The target is corrinoid adenosyltransferase.

Target sequence: MSISTRRGDEGMTDLMFGRRVPKTHPRMATLGAVDELNAALGVVRAGEVPEELREWVDGVQSRLVGLMGVIATHEEDHAKYQEKGYQGITGEDVSWLDDLVQELEQERRNRFRGWSRPGKAGALSGVQLDVARTIGRRAELCSWSVEDEALSVARQFLNRLSDVLWLLAREGEKQG

Starting nanobody, numbered sequentially along the chain: EVQLVESGGGLVQAGGSLRLSCVASGITVRNGFLAWYRQPPGNERDWVATILGTSPSVADSVKGRFTVSRDNAKNTLYLQMNSLEPEDTATYYCWDKLREIWGQGTLVTVSS

Co-folded model of the target and the binder:
């Protein structure tokens, strides 16, 4: 296709609203890492897991959609993003993660009791969630390469998600 | 692998309507970051519409005339084009932002 060849020759891609940026723009690396995280969570959700665990993972994936939208929006376009009413990522999403931490630690008794080697319990969903956790950590690190203060909540969400995925992995180990 | 297949293009008179479809495989449109672009003859590609999850947006030049939507059960993205004008004549492409994959395109010709 001439478009693909021409775009490859220029090394350019698009963000939201057709805004052209270099393929090397740090938002692209960050979007790629979040996409990988989402795929890893999809592997968990596709497996044989308790319905409640599946719903929690789906809740994370649903929120990653708005997070990707914010990351894909150039700093000059945030007003347009808000005007169009796109789903974003807010403090309420971070609070949802905090509520989940409380549930997993207090009601499900998943508390830190020392370091645990991934895979020790032999439960597939736990191992898969530990994989997702490490990918999420890389996505958070990538997000810091984007110089845009509008991403502050997105970075906070990704940071908090590391704890949530650790706890979800421990919860997944209980099925095995 | 990701594949995007457009359909629904054709010849239509000014004022008419068409609905374009983009069937995705290898990804789900539910969580997709998908867009419609068009390339008029002899011109550069223009952004037309984006859907991010459930949130659609269209370019100002087609606002009020074009609508982007999805059908998760069919894993399909749609572009509803109403009140077509000769200036809308172009090859329309579906694009996956995250994987930078283009479909083959579907030609829309609007006759005066």
């Amino acid at each position: 296709m001439s478009i693909s060849t021409r775009r490859g020759d220029e090394g350019m891609t698009d963000l939201m609203f057709g805004r052209r940026v270099p393929k090397t723009h740090p938002r692209m690396a960050t979007l790629g890492a979040v996409d990988e995280l989402n795929a890893a969570l999809g592997v968990v959700r596709a497996g044989e897991v308790p319905e409640e665990l599946r719903e929690w993972v789906d809740g994370v994936q649903s929120r990653l959609v708005g997070l990707m939208g914010v990351i894909a929006t150039h700093e000059e376009d945030h007003a347009k993003y808000q005007e169009k009413g796109y789903q974003g990522i807010t403090g309420e999403d971070v609070s949802w993660l905090d509520d989940l931490v409380q549930e997993l630690e207090q009601e499900r008794r998943n508390r830190f009791r020392g370091w645990s080697r991934p895979g020790k319990a032999g439960a597939l969903s736990g191992v898969q969630l530990d994989v997702a956790r490490t990918i999420g950590r890389r996505a958070e690190l990538c997000s810091w390469s984007v110089e845009d203060e509008a991403l502050s909540v997105a970075r906070q969400f990704l940071n908090r998600l590391s704890d949530v995925l650790w706890l979800l992995a421990r919860e997944g180990e209980k099925q095995g | 692998e990701v594949q995007l297949v457009e359909s629904g293009g054709g010849l239509v008179q000014a004022g008419g309507s068409l609905r374009l479809s983009c069937v995705a495989s290898g990804i789900t449109v539910r969580n997709g970051f998908l867009a419609w672009y068009r390339q008029p003859p002899g011109n550069e590609r223009d952004w037309v519409a984006t859907i991010l999850g459930t949130s659609p947006s269209v370019a100002d030049s087609v606002k009020g005339r074009f609508t982007v939507s999805r059908d998760n059960a069919k894993n399909t993205l749609y572009l509803q084009m109403n009140s077509l004008e000769p200036e809308d004549t172009a090859t329309y492409y579906c694009w996956d932002k995250l994987r930078e994959i283009w479909g083959q395109g579907t030609l829309v010709t609007v006759s005066s």

All structures and outcomes here were predicted by computer, and none has been tested experimentally.

## Mutant 1: positions 31 and 50

The outcome of p.Asn31Pro with p.Thr50Leu was a large loss of predicted binding. In the starting binder, Asn31 of CDR1 grazed the target's Asn38 and Val65, while Thr50 of CDR2 grazed the target's Met16 and Tyr86. The mutant could not be placed reliably, so its contacts were unknown. Proline restricts the backbone and leucine needs more room than threonine, so either might have disturbed the fit. The starting design remained the running best.

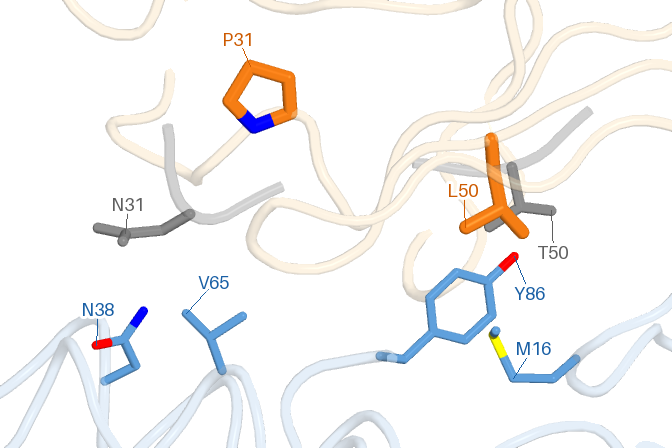
The sites of p.Asn31Pro and p.Thr50Leu, with old side chains gray, new ones orange, and the target's Met16, Asn38, Val65 and Tyr86 blue. Only one of the repeated predictions is pictured each time, with dashes for its possible hydrogen bonds; only those that persist from model to model count as bonds in the text.

## Mutant 2: positions 52 and 53

The bottom line on p.Leu52Val with p.Gly53Ala was poorer predicted binding. In CDR2, Leu52 had rested against the target's Val65, Gly69 and Tyr86, with binder Gly53 just reaching Val65. No dependable pose emerged afterward. Valine may have been too short for this patch, or alanine may have crowded the loop. Neither was kept.

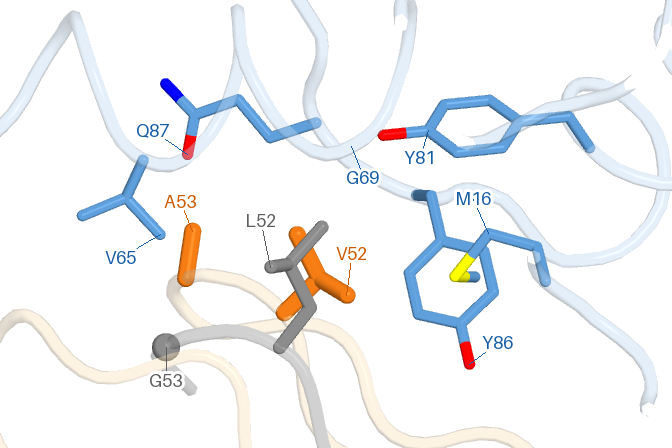
Mutations p.Leu52Val and p.Gly53Ala beside the target's Val65, Gly69 and Tyr86.

## Mutant 3: positions 33 and 53

The binder with p.Phe33Val and p.Gly53Asn was predicted to fall far short of the running best. Its placement was uncertain. Phe33 of CDR1 had lain against the target's Met16 and Ala72, and a small valine would plausibly cover less of that nonpolar surface. The added bulk at binder position 53 could also have been responsible.

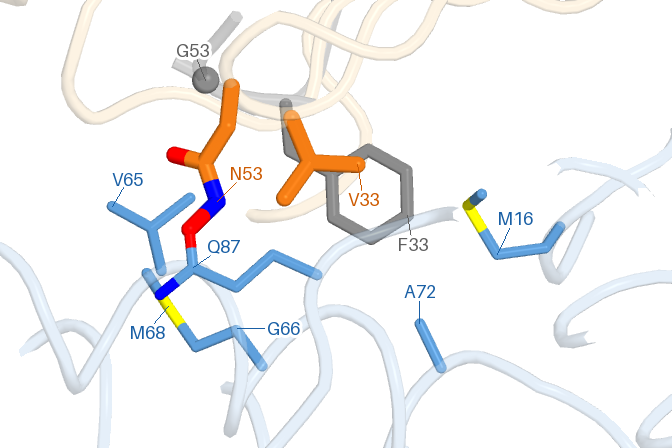
Mutations p.Phe33Val and p.Gly53Asn with the target's Met16, Val65, Met68 and Ala72.

## Mutant 4: position 54

The outcome of p.Thr54Met was no real change in predicted binding. Neither threonine nor methionine at this CDR2 position kept a lasting contact with the target, although framework Tyr37 newly met the target's Arg7. Extra hydrophobic surface presumably offered little with nothing to bury it against, and the mutation was dropped.

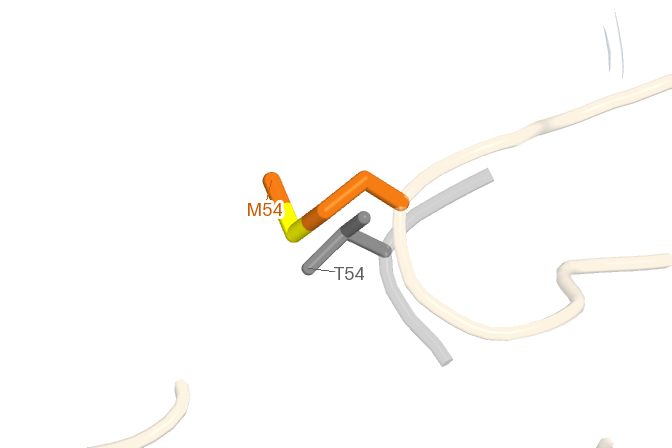
Mutation p.Thr54Met, with no target residue near enough to draw.

## Mutant 5: position 52

For p.Leu52Met, the bottom line was much poorer predicted binding. With leucine, the binder had engaged the target's Val65, Gly69 and Tyr86; with methionine, it had no trustworthy pose. This single mutation showed that hydrophobicity alone did not suffice here. The patch probably preferred leucine's branched shape to a longer, more flexible chain.

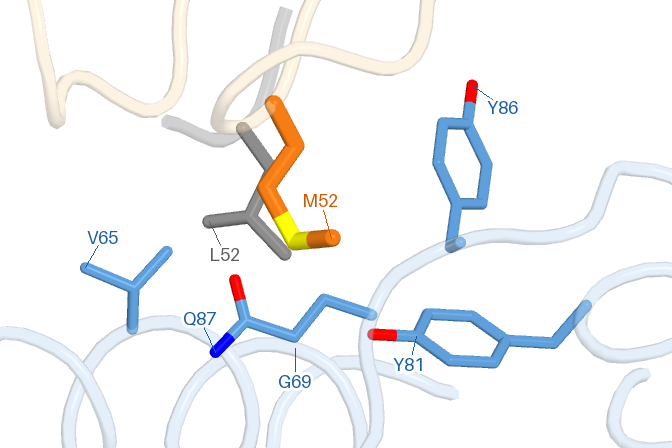
Mutation p.Leu52Met near the target's Val65, Gly69, Tyr81 and Tyr86.

## Mutant 6: positions 30 and 31

The binder with p.Arg30Lys and p.Asn31Thr underperformed the running best in the prediction. In CDR1, Arg30 had formed a salt bridge with the target's Asp58, and Asn31 had brushed the target's Asn38 and Val65. The mutant's contacts could not be established. Lysine keeps the charge but lacks arginine's reach and broad hydrogen-bonding group, which may have mattered, though its effect could not be separated from threonine's.

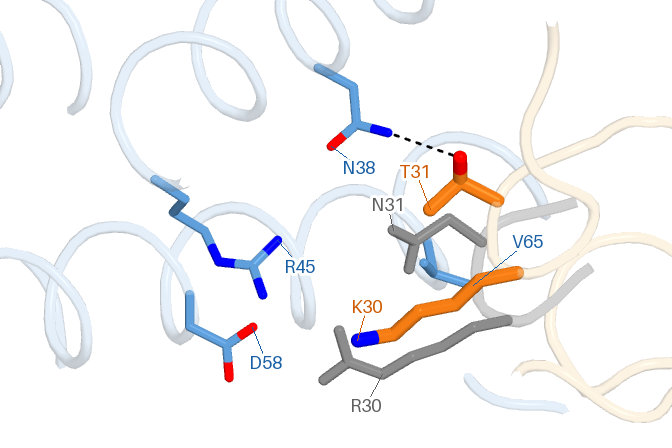
Mutations p.Arg30Lys and p.Asn31Thr with the target's Asn38, Arg45, Asp58 and Val65.

## Mutant 7: positions 52 and 99

Combining p.Leu52Pro with p.Arg99Leu resulted in a large loss of computed binding. No reliable complex was obtained. The binder gave up both the leucine facing the target's Val65, Gly69 and Tyr86 and the CDR3 salt bridge from Arg99 to the target's Asp35. Proline might also have distorted CDR2.

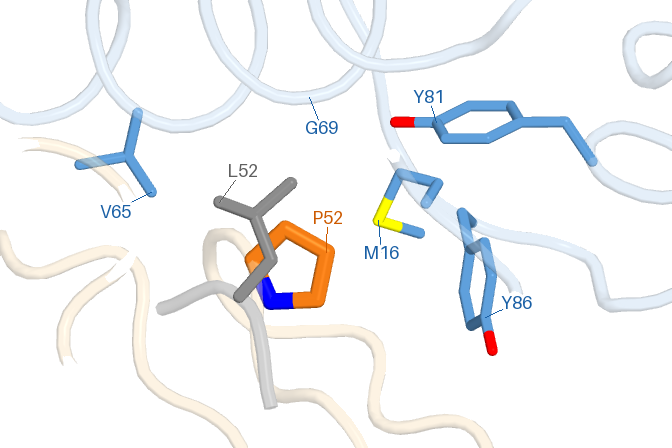
Mutation p.Leu52Pro with the target's Met16, Val65, Gly69 and Tyr86.

## Mutant 8: positions 52 and 55

The verdict on p.Leu52Ile with p.Ser55Gly was much poorer predicted binding. Both original CDR2 residues had leaned on the target's Tyr86, whereas the mutant's position was unresolved. Isoleucine branches closer to the backbone than leucine, and glycine loosens a loop, so either could have spoiled the fit. The starting design was still the running best.

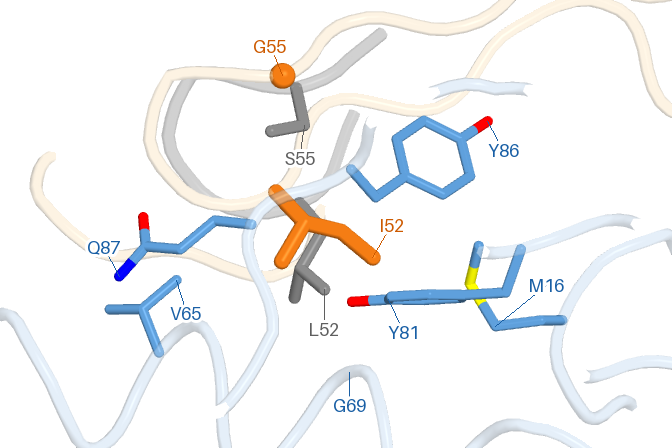
Mutations p.Leu52Ile and p.Ser55Gly beside the target's Val65, Gly69, Tyr81 and Tyr86.

## Mutant 9: positions 55 and 57

The binder with p.Ser55Met and p.Ser57Asp was predicted to outbind the running best. In CDR2, Ser55 had contacted the target's Tyr86, and Met55 reached its Tyr81 as well. Binder Ser57 had touched Tyr86 and made a backbone hydrogen bond to it; Asp57 instead lay against the target's Phe17 and hydrogen-bonded to that residue's backbone.

The whole binder shifted. Its Phe33 traded the target's Met16 for Leu31, its Leu52 traded Val65 for Met16, and its Trp47 met the target's Asp14 as its Trp95 lost that contact. Methionine suits aromatic neighbours and aspartate readily accepts hydrogen bonds, so either could have helped. Both were carried forward.

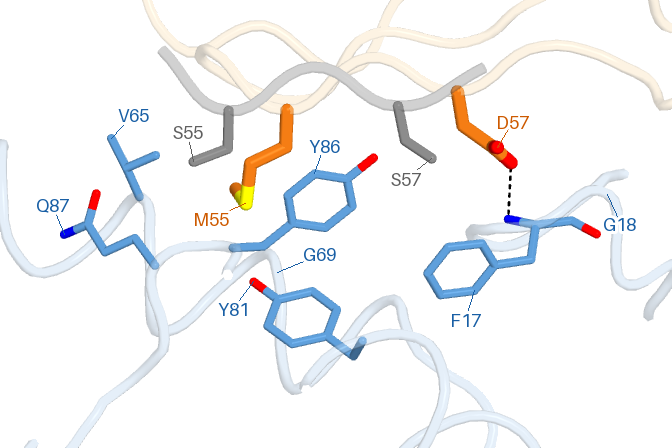
Mutations p.Ser55Met and p.Ser57Asp with the target's Phe17, Gly18, Tyr81 and Tyr86.

## Mutant 10: positions 57 and 98

The outcome of p.Asp57Leu with p.Leu98Arg was a large loss of modelled binding. The mutant had no credible pose. Leucine at binder position 57 could not reproduce aspartate's hydrogen bond to the target's Phe17. In CDR3, Leu98 had sat against the target's Leu31 and Asp35, where arginine may have fitted poorly despite the nearby negative charge. Both mutations were discarded.

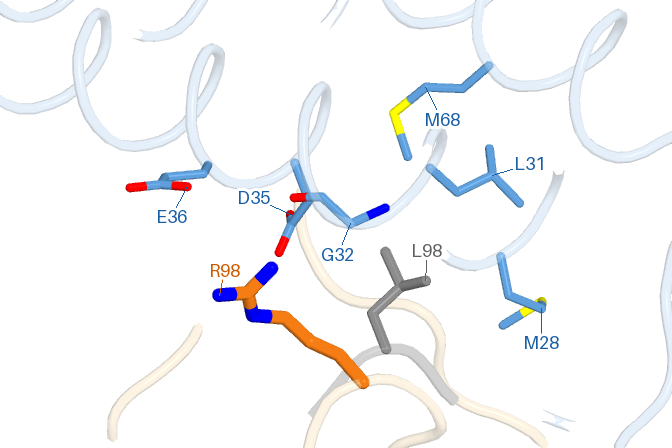
Mutation p.Leu98Arg, overlaid on the earlier design's pose, with the target's Met28, Leu31, Asp35 and Glu36.

## Mutant 11: positions 56 and 97

The bottom line on p.Pro56Ile with p.Lys97Val was improved predicted binding. Ile56 in CDR2 kept proline's backbone hydrogen bond to the target's Tyr86. In CDR3, Lys97 had hydrogen-bonded to the backbone of the target's Asp14, whereas Val97 only skimmed the target's Thr13, Asp14 and Met28.

These local contacts did not explain the gain. Elsewhere, the binder's Phe33, Thr50 and Met55 closed onto the target's Met16, while binder Leu52 left it and binder Trp47 left Asp14. Better burial of Met16 was therefore a possible cause. The pair joined the running best.

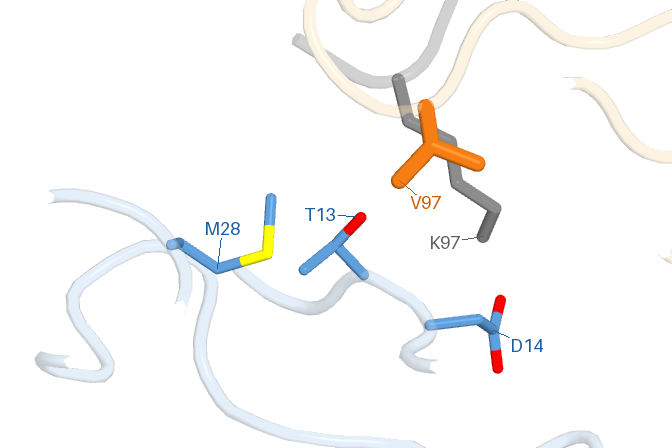
Mutation p.Lys97Val with the target's Thr13, Asp14 and Met28.

## Mutant 12: position 34

The binder with p.Leu34Met surpassed the running best in predicted binding. Neither side chain at this CDR1 position made persistent contact with the target, so the effect was probably indirect, perhaps through the nanobody's internal packing. The binder's Tyr37 and Val97 settled against the target's Asp14, while its Phe33 lost contact with the target's Met16. The mutation was retained.

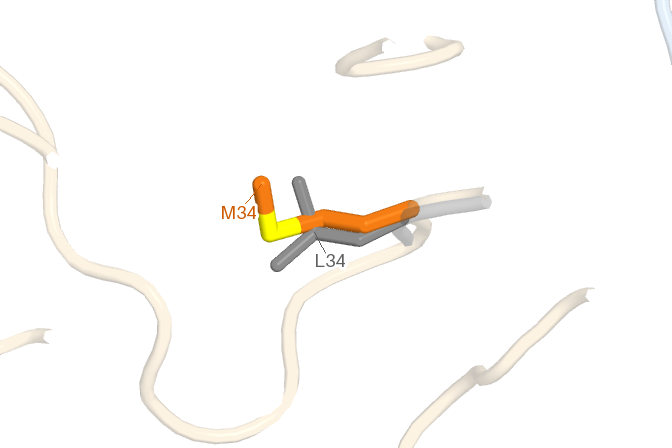
Mutation p.Leu34Met, with no target residue within drawing range.

## Mutant 13: position 100

The result of p.Glu100Gly was a loss of predicted binding. Glu100 in CDR3 had lain along the target's Lys23 and formed a salt bridge with it, whereas glycine hardly reached it. The binder moved, separating its Asn31, Thr50 and Leu52 from the target's Val65, Met16 and Gly69, respectively. Its Lys63 also approached the target's like-charged Lys84. A new backbone hydrogen bond from binder Val97 to target Thr13 apparently did not compensate. Glutamate, which seemed to anchor the pose, stayed.

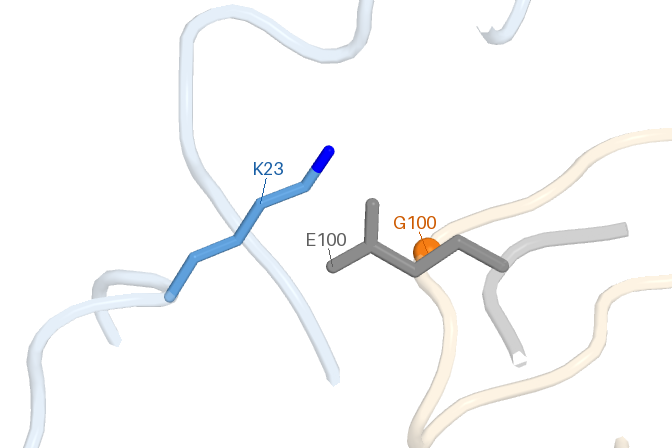
Mutation p.Glu100Gly beside the target's Lys23.

## Mutant 14: positions 55 and 98

For p.Met55Ser with p.Leu98Met, the bottom line was much poorer predicted binding. By now the binder's Met55 spanned the target's Met16, Phe17, Gly69, Tyr81 and Tyr86, of which serine retained only Tyr86. Binder Met98 kept leucine's partners, the target's Leu31 and Asp35. Elsewhere, binder Val97 lost target Asp14, and binder Lys63 neared target Lys84. The contacts pointed to the space emptied at position 55, but a cost from Met98 could not be excluded. Neither mutation was kept.

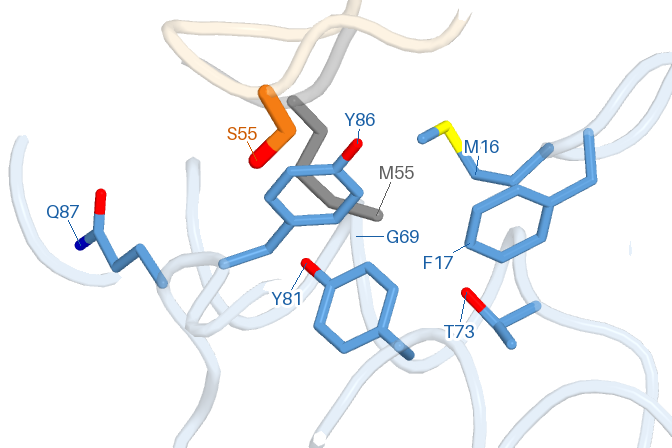
Mutation p.Met55Ser among the target's Met16, Phe17, Gly69, Tyr81 and Tyr86.

## Mutant 15: position 33

The binder with p.Phe33Glu was predicted to underperform the running best by a wide margin. Its phenyl ring had nestled against the target's Leu15, Leu31 and Ala72, and no reliable pose was found without it. Glutamate would probably have had to shed water in this nonpolar patch without gaining a charged partner.

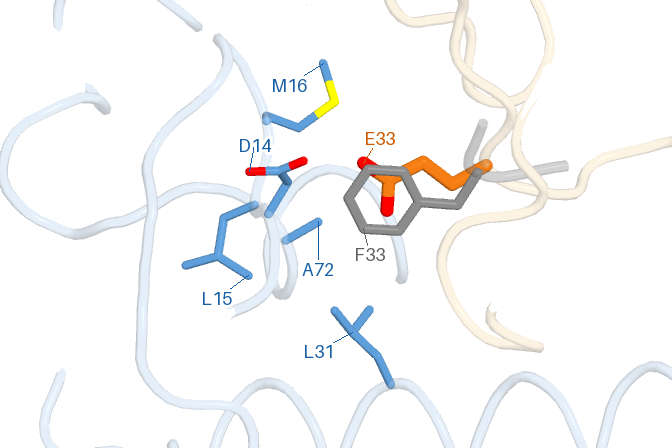
Mutation p.Phe33Glu with the target's Leu15, Met16, Leu31 and Ala72.

## The overall best design

Mutant 12 was the best design, carrying p.Leu34Met, p.Ser55Met, p.Pro56Ile, p.Ser57Asp and p.Lys97Val. Its predicted binding was far better than the starting design's, and its interface was modelled with confidence.

Final sequence: EVQLVESGGGLVQAGGSLRLSCVASGITVRNGFMAWYRQPPGNERDWVATILGTMIDVADSVKGRFTVSRDNAKNTLYLQMNSLEPEDTATYYCWDVLREIWGQGTLVTVSS

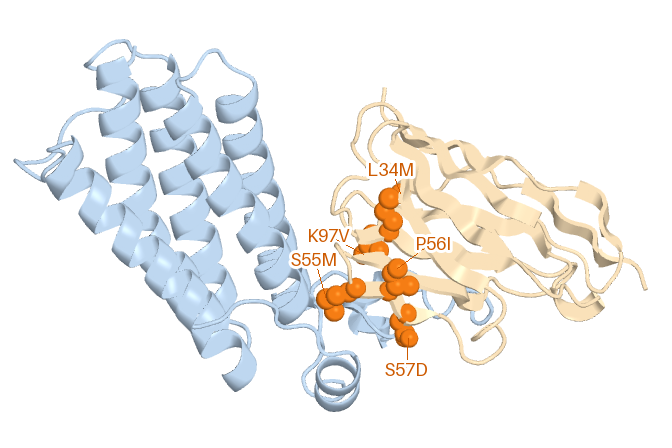
The final complex, with the target pale blue, the binder pale orange, and side chains that differ from the start as orange spheres.

## What this target wanted

The predictions favored a hydrophobic centre on the binder: aromatic Phe33 against the target's Leu15, Leu31 and Ala72; Leu52 against the target's Met16, Met68 and Gly69; and a long Met55 reaching the target's Phe17, Tyr81 and Tyr86. The binder's Trp47 and Leu98 added cover over the target's Phe17 and Leu31, respectively.

Around this centre, the favored design matched charges, pairing its Asp57, Arg99 and Glu100 with the target's Lys84, Asp35 and Lys23, respectively. Its Tyr37 hydrogen-bonded to the target's Asp14 and Arg20, and its Ile56 made backbone hydrogen bonds to the target's Lys84 and Tyr86. The binder's Ile56 and Val97 were favored as a pair, and its Met34 seemed to help indirectly.

The predictions argued against glutamate at binder position 33, glycine at 100, and replacing Leu52, even with methionine. Shortening Met55 or putting arginine at 98 also looked unfavorable, although each was tried only alongside another mutation.